Reading the interface of a minibinder against CutA

Target, the bacterial divalent-cation tolerance protein CutA: MSAVAVFITAANAREARRLATALVAERLAACVTDAGVVHSVYRWKGRVERARERLLIAKTRRARLAALVARVKTLHSYDVPEAVALPIVGGNPAYLTWVERETDQRATVPSTRRGVSRAADRAATFSITRRPSSSSRNRG

Starting binder, a helical minibinder of 75 residues: DDENRRRKIEIVIELLILARMLRRARRRGEERLARAIADIIMEKLDELEEIDPDGEFEDIADDVQDLVNAVMPRR

Predicted starting complex, target first:
Amino acid sequence: MSAVAVFITAANAREARRLATALVAERLAACVTDAGVVHSVYRWKGRVERARERLLIAKTRRARLAALVARVKTLHSYDVPEAVALPIVGGNPAYLTWVERETDQRATVPSTRRGVSRAADRAATFSITRRPSSSSRNRG
Amino acid sequence: DDENRRRKIEIVIELLILARMLRRARRRGEERLARAIADIIMEKLDELEEIDPDGEFEDIADDVQDLVNAVMPRR
Repeated sequence: MSAVAVFITAANAREARRLATALVAERLAACVTDAGVVHSVYRWKGRVERARERLLIAKTRRARLAALVARVKTLHSYDVPEAVALPIVGGNPAYLTWVERETDQRATVPSTRRGVSRAADRAATFSITRRPSSSSRNRG
Repeated sequence: DDENRRRKIEIVIELLILARMLRRARRRGEERLARAIADIIMEKLDELEEIDPDGEFEDIADDVQDLVNAVMPRR
């Protein structure tokens, strides 16, 4: 299995947050980093245009990429949203194994079928709080 | 700090004034003026982002960003 980093731009902070939350909660990405404001220059209808956007970087398995892109298209305010993947050629094995585990569709089981706690546990804050990258270990 | 808080409030006030100007320019069909105002707004939103890392004014900034997005051609 291989991992990919997916670059996604969002129209504002609310959209970025909505995208990041949905992708992680639905196990389409193990992690989505909000890298902040970026400025894009692009050609549109014969003119060079500019946009102020937010950059997200999702980490997921290659096998989930098509589903991730489809979900971004559903949630995004743009007609042609940016969702572009680059292969992760290597890295910390424990982190990459975690990425694979958290995006395994067969590992997602409705809570009612397993006789375990509510579907809200499935919202994955438990998994997010264990990641090595951002906020989870620190309670300030 | 006190100076940083004062600057954030100043930018927010400036953004609200610029947003009113942008809405008026749009109603009047003044495309060149509207785009010029939007450019200024984008620069001030960048400054606010730098000094407001905790997002105290994120909702206001997003509302103003949405107004800019409505003026600019979209993909």

The target site was rich in arginine. Its strands presented Val37, His39, Arg52 and Arg54, while a helix carried Arg14 and Arg17 next to the loop residue Asn12. Tyr42, Trp44 and Tyr78 formed an aromatic patch near Glu53 and Asp79. The starting binder met this surface with helices 2 and 3 and its C-terminal tail, and served as the first lead. Every structure, and every gain or loss of binding, was a computational estimate rather than a measurement.

1. Binding was evaluated for Glu49Phe with Arg75Phe, which were predicted to hurt it. On helix 2, Phe49 kept the glutamate's contact with target Val37 but lost its salt bridge to Arg54, which binder Glu58 picked up as the pose shifted. In the tail, Phe75 still lay against target Tyr42 and Trp44, but gave up Tyr78, the salt bridge to Glu53 and a backbone hydrogen bond with Asp79. Nonpolar contact apparently could not replace these polar links.

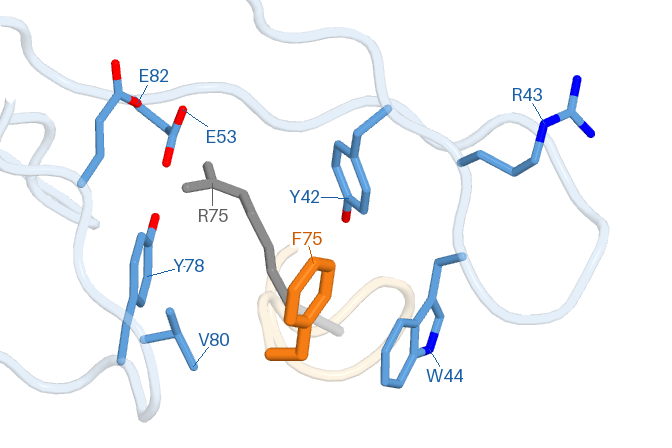
Arg75Phe near target Tyr42, Trp44 and Glu53, with the old side chain gray, the new one orange and target residues blue. Throughout, dashed lines are the polar contacts of just the one model drawn; the text goes by what most predictions agree on, which may be fewer bonds.

2. Between the current lead and the Asp63Glu, Arg75Glu variant, the prediction favored the lead by far. No reliable binding pose emerged. Asp63, on helix 3, had paired with target Arg14, and glutamate preserved that charge. The tail mutation reversed a charge beside target Glu53, making repulsion a plausible, though untested, explanation.

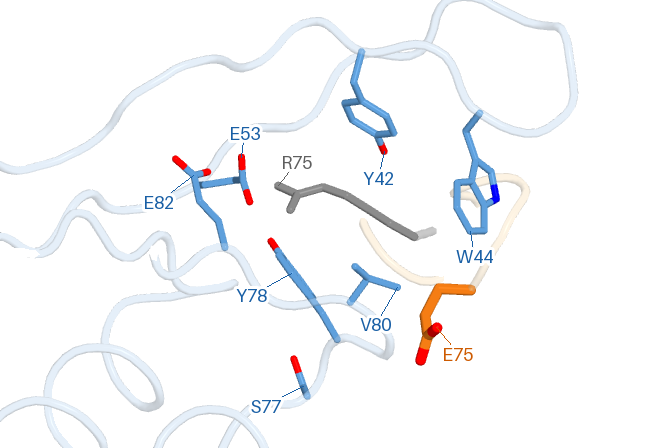
Arg75Glu, laid onto the lead's pose, near target Tyr42, Trp44 and Glu53.

3. The predicted consequence of Met42Asn with Leu45Phe was greatly weakened binding. Both original helix 2 residues had rested against target Arg52, and Leu45 also hydrogen-bonded to it through the backbone. The variant could not be placed with confidence. Asparagine offered less nonpolar surface, and phenylalanine may have crowded the arginine.

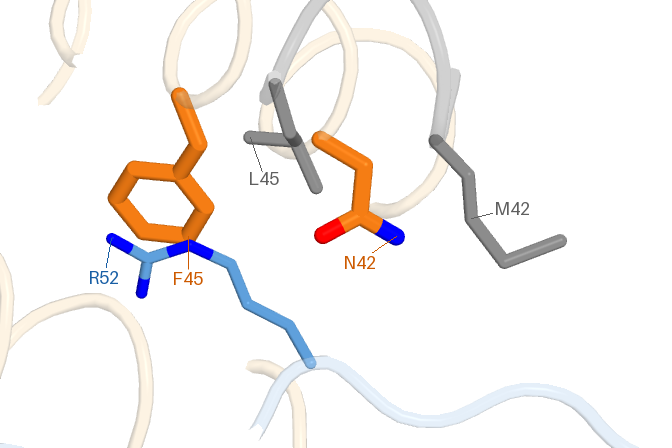
Met42Asn and Leu45Phe beside target Arg52.

4. Glu49Tyr with Gln65Lys was computed to hurt binding severely. Glu49 had paired with target Arg54, while Gln65, on helix 3, had lain against Arg52 and hydrogen-bonded to it. The complex became uncertain, perhaps because an acid was removed and a positive charge added opposite these arginines.

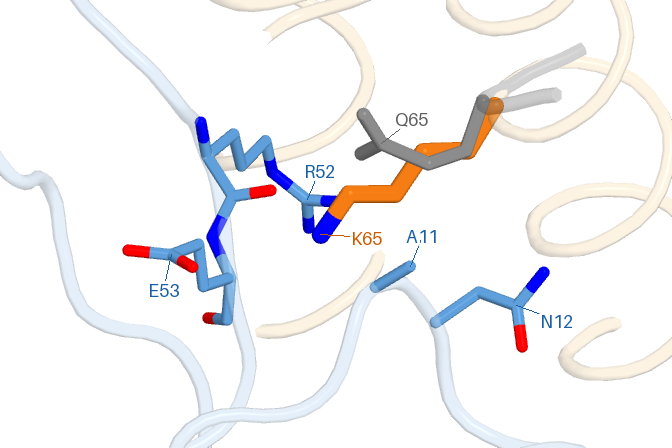
Gln65Lys, laid onto the lead's pose, near target Asn12 and Arg52.

5. Of the current lead and the Asp46Glu, Asp62Asn variant, the lead was expected to bind much better. Asp46, on helix 2, had linked target His39 and Arg52. Asp62, on helix 3, had hydrogen-bonded to the backbone of target Ala13 and Arg14 and formed a salt bridge with Arg14. These conservative mutations left no dependable pose, suggesting that reach at 46, charge at 62, or both mattered.

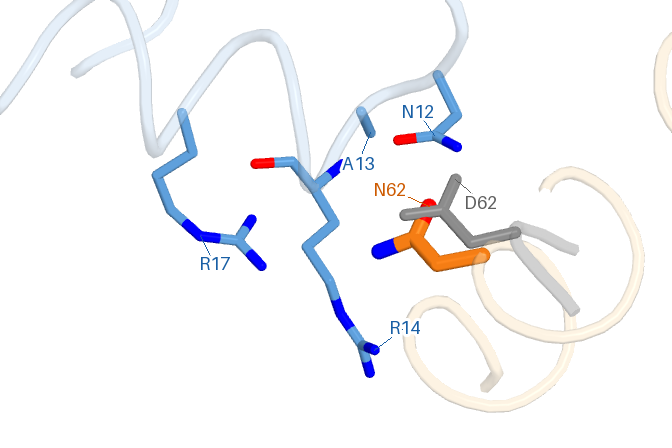
Asp62Asn beside target Asn12, Ala13 and Arg14.

6. For Glu58Asp with Gln65Glu, the modelled result was a large loss of binding. Glu58, on helix 3, had touched target Ala13 and paired with Arg17, which a shorter acid might struggle to reach. Glutamate at 65 lacked the amide's ability to donate a hydrogen bond near target Arg52. Without a trustworthy pose, neither explanation could be checked.

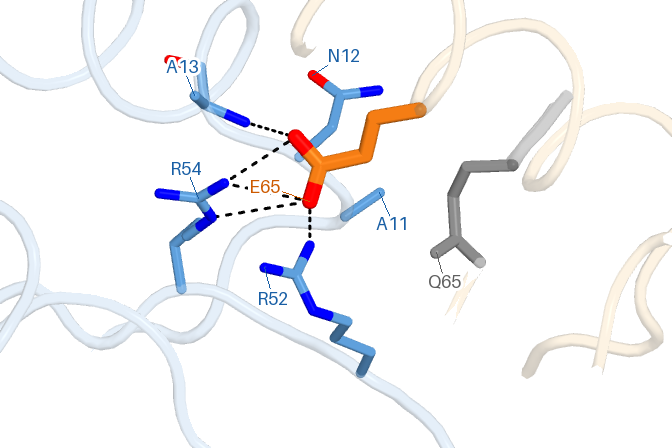
Gln65Glu near target Asn12, Arg52 and Arg54.

7. Arg35Ile with Arg74Glu was predicted to impair binding. On helix 2, Ile35 made no lasting target contact, shedding both a salt bridge to the target's Glu49 and an unfavorable approach to Arg47. In the tail, Glu74 kept the backbone hydrogen bond to target Trp44 and added contact with Tyr78, but sat near Asp79. That meeting of negative charges may have contributed.

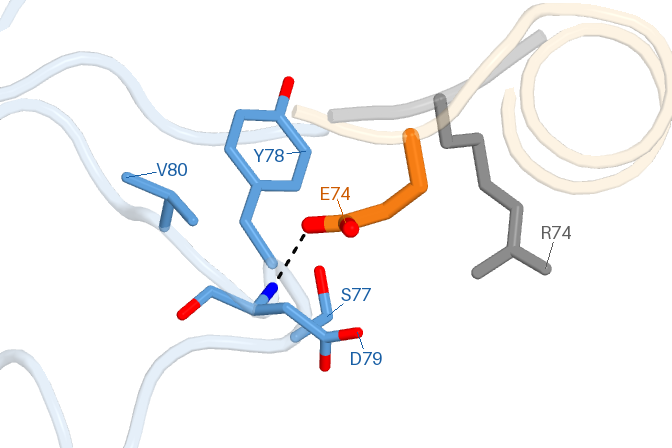
Arg74Glu beside target Tyr78 and Asp79.

8. Comparing the Asp62Glu, Pro73Leu variant with the current lead, the computation preferred the lead. Leu73, in the tail, retained the proline's contacts with target Tyr42 and Glu49. Glu62 kept the hydrogen bonds to the target backbone but lost the Arg14 salt bridge and contact with Asn12, while binder Glu58 left target Ala13. The longer acid seemed a poorer fit.

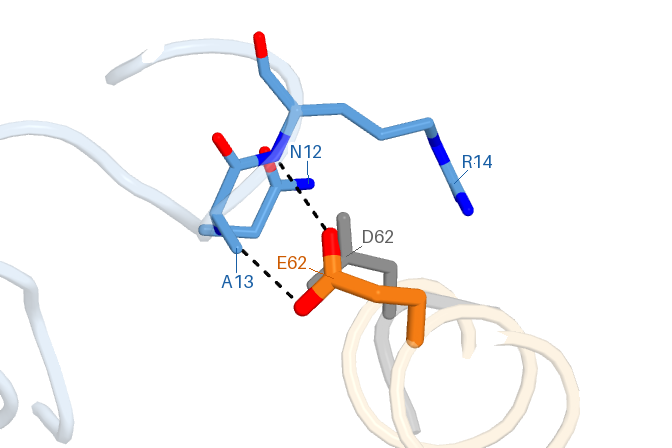
Asp62Glu against target Asn12, Ala13 and Arg14.

9. The expected effect of Arg35Tyr with Glu49Asp was weaker binding. Tyr35 only grazed target Arg47 and lost the arginine's salt bridge. Asp49 left target Val37 and Arg54 and paired with Arg52 instead. Binder Pro73 gained contact with target Trp44, but this apparently did not compensate.

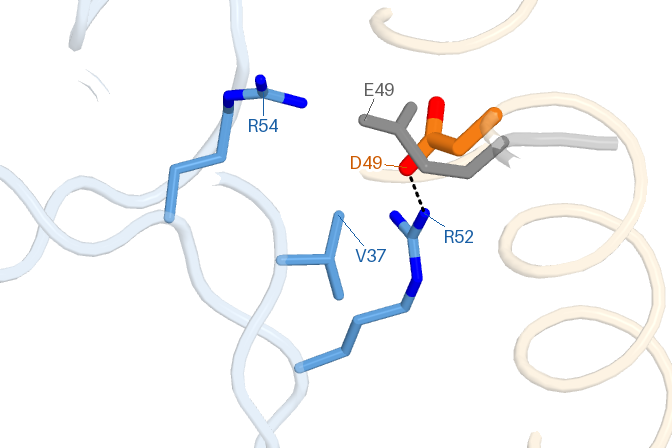
Glu49Asp among target Val37, Arg52 and Arg54.

10. When Glu49Lys and Arg74Val were evaluated, predicted binding fell sharply. No convincing complex was found. The tail residue's hydrogen bond to target Trp44 had used its backbone, which valine could in principle also supply. Lysine was the likelier problem, since it put a positive charge where an acid had met target Arg54.

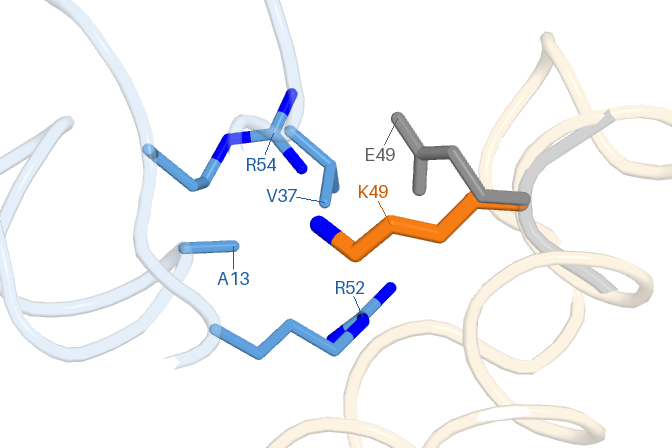
Glu49Lys, laid onto the lead's pose, near target Val37, Arg52 and Arg54.

11. Set against the Asp1Ser, Glu49Asp variant, the current lead was the better predicted binder. The N-terminal residue had no steady target contact in either form. Asp49 again traded target Val37 and Arg54 for Arg52. Binder Asp46 also lost its packing against target His39, although binder Glu31 gained a salt bridge to Arg47. Together with design 9, this suggested that position 49 needed glutamate's length as well as its charge.

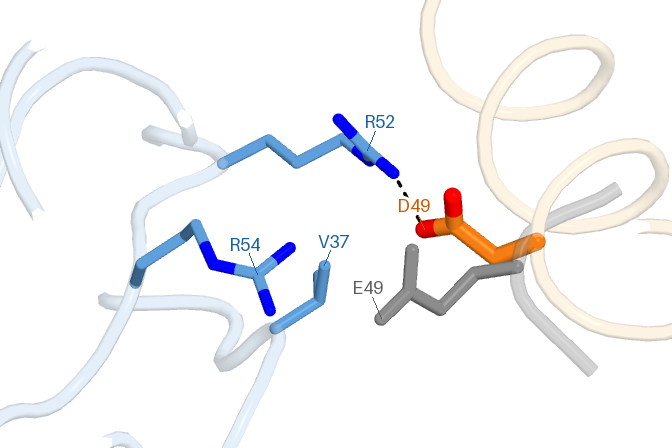
Glu49Asp with target Val37, Arg52 and Arg54.

12. Asp62Leu with Arg75Met resulted in much weaker computed binding, and the pose was unresolved. Leucine's side chain could not accept hydrogen bonds from the backbone of target Ala13 and Arg14. Methionine might still have lain against the aromatic patch, but could not pair with target Glu53. Either loss could have been responsible.

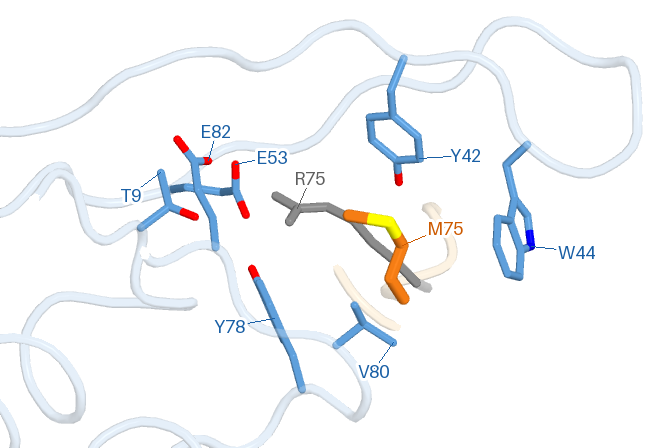
Arg75Met near target Tyr42, Trp44, Glu53 and Tyr78.

13. Glu58Pro with Asp62Asn was predicted to do great harm to binding. These mutations removed the helix 3 charges that had paired with target Arg17 and Arg14, respectively. Proline, lacking a backbone NH, may also have disturbed the helix. No reliable pose remained to separate these effects.

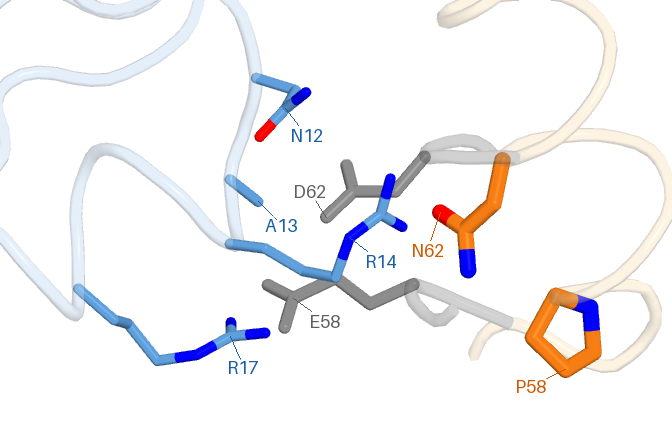
Glu58Pro and Asp62Asn facing target Ala13, Arg14 and Arg17.

14. Of the current lead and the Glu49Met, Glu58Tyr variant, the lead was modelled as the far stronger binder. The new side chains could in principle touch target Val37 and Ala13, but neither could form the former salt bridges to Arg54 and Arg17. The variant's placement was uncertain, consistent with this surface needing acidic partners.

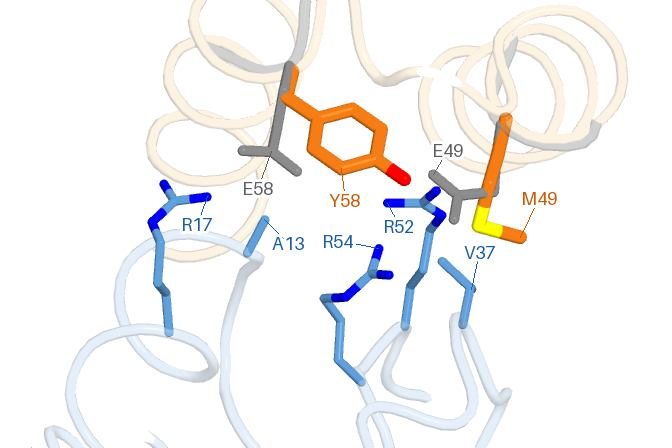
Glu49Met and Glu58Tyr, laid onto the lead's pose, near target Arg17, Val37 and Arg54.

15. The predicted consequence of Ile17Glu with Met42Trp was strengthened binding. Position 17, on helix 1, had no steady target contact before or after. Where Met42 had touched only target Arg52, Trp42 spread across Arg50, Ala51 and Arg52, and binder Glu31 gained a salt bridge to target Arg47. A broad indole ring suits arginine side chains and was the likelier contributor, although it was not tested alone. This design became the current lead.

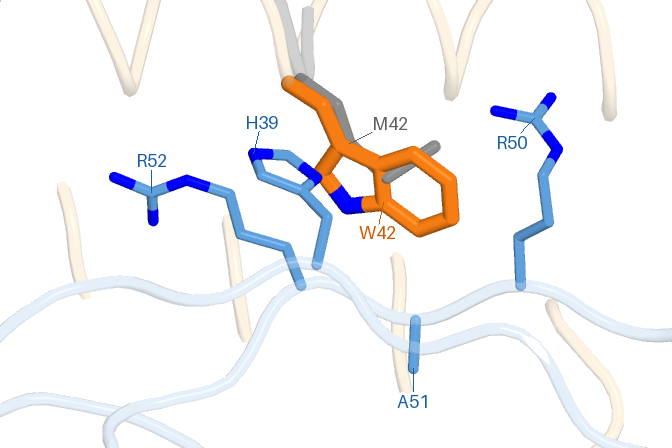
Met42Trp against target Arg50, Ala51 and Arg52.

16. Binding was evaluated for Glu49Leu with Gln65Glu, which were predicted to weaken it greatly. In the new lead, Gln65 had touched target Asn12 and hydrogen-bonded to Arg52, including its backbone. Glutamate could not act as a donor there, and Leu49 could not pair with target Arg54. Either might explain why no credible pose was found.

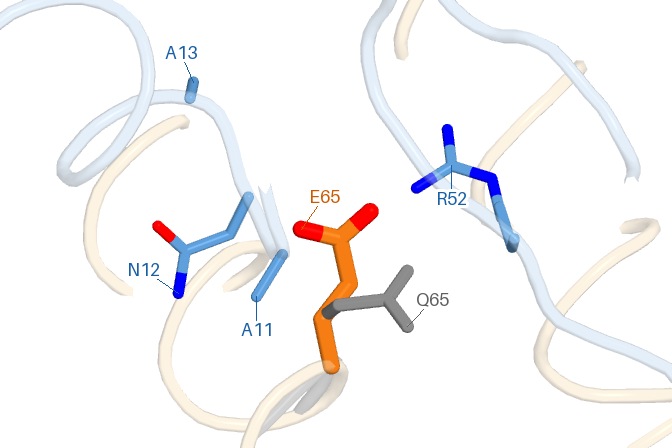
Gln65Glu, laid onto the lead's pose, near target Asn12 and Arg52.

17. Between the current lead and the Glu31Arg, Met72Phe variant, the better predicted binder was the variant. Arg31, on helix 2, gave up the salt bridge to target Arg47, and neither it nor Phe72 in the tail touched the target steadily. Binder Trp42 gained contact with target His39, and binder Arg74 with Tyr42. However, binder Gln65 left target Asn12, and binder Arg35 lost its salt bridge and moved from near target Arg47 to near Arg50. These mixed changes did not clearly explain the gain. Both mutations were carried forward.

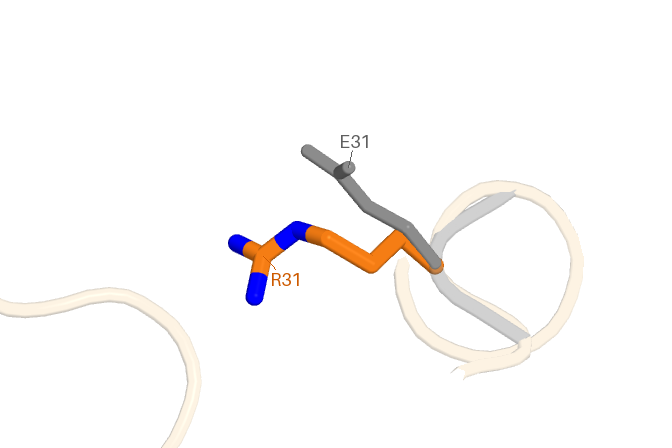
Glu31Arg, with the old binder laid onto the new pose and no target residue close enough to draw.

18. For Met21Gln with Arg74Pro, the computed result was stronger binding. Position 21, on helix 1, remained without steady target contact. Pro74 kept the contact with target Tyr78 but surrendered Tyr42 and a salt bridge to Glu53. The pose shifted, and binder Arg75 took over both partners while adding a hydrogen bond to target Thr9. Proline may have restrained the tail in a shape that suited its neighbor. This design became the current lead.

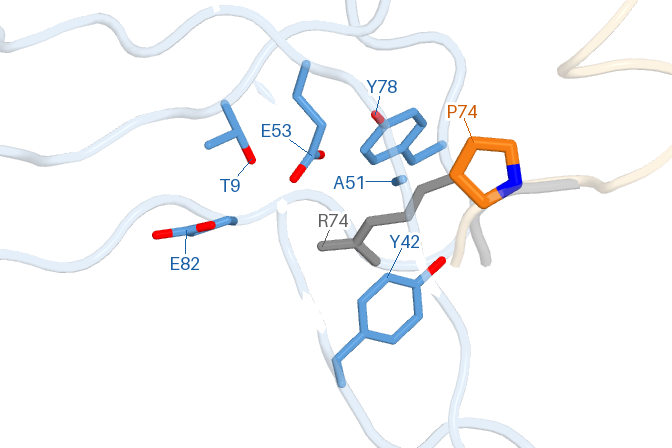
Arg74Pro near target Tyr42, Glu53 and Tyr78.

19. Asp46Leu with Asp54Lys was expected to hurt binding badly, and gave no dependable pose. Leucine could not reproduce Asp46's hydrogen bond to target His39 or its salt bridge to Arg52. Asp54, in the loop before helix 3, had only brushed target Ser135, Ser136 and Arg137. The loss at 46 seemed the more probable cause, though lysine might also have repelled Arg137.

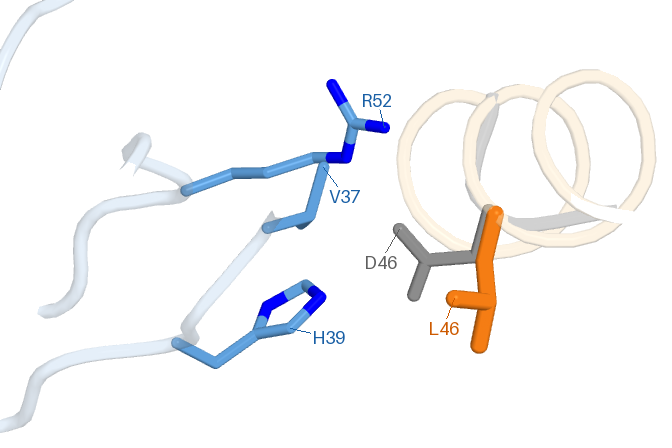
Asp46Leu, laid onto the lead's pose, near target Val37, His39 and Arg52.

The best binder overall was design 18, carrying Ile17Glu, Met21Gln, Glu31Arg, Met42Trp, Met72Phe and Arg74Pro. It had a confidently modelled interface and was predicted to bind far better than the start.

Final binder: DDENRRRKIEIVIELLELARQLRRARRRGERRLARAIADIIWEKLDELEEIDPDGEFEDIADDVQDLVNAVFPPR

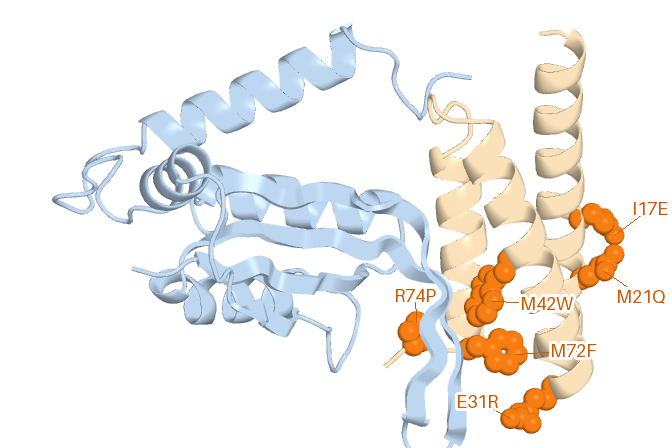
The final complex, with the target pale blue, the binder pale orange and side chains that differ from the start as orange spheres.

The predictions favored acids of the right length opposite the target's arginines: binder Asp46 for His39 and Arg52, Glu49 for Arg54, Glu58 for Arg17, and Asp62 for Arg14 and the adjoining backbone. Binder Asp63 and Asp66 also paired with target Arg14, and Asp39 with Arg50. Around target Arg52, the preferred binder supplied a broad aromatic at 42, leucine at 45 and a neutral amide at 65. In the tail, the predictions favored Pro74 followed by Arg75, whose long cationic side chain lay against the target's aromatic patch and paired with Glu53 and Glu82.

Because mutations came in pairs, individual preferences remained inferences. Still, the predictions argued against neutralizing, reversing or resizing the acids at binder positions 46, 49, 58 and 62, putting a charge at 65, or replacing the arginine at 75.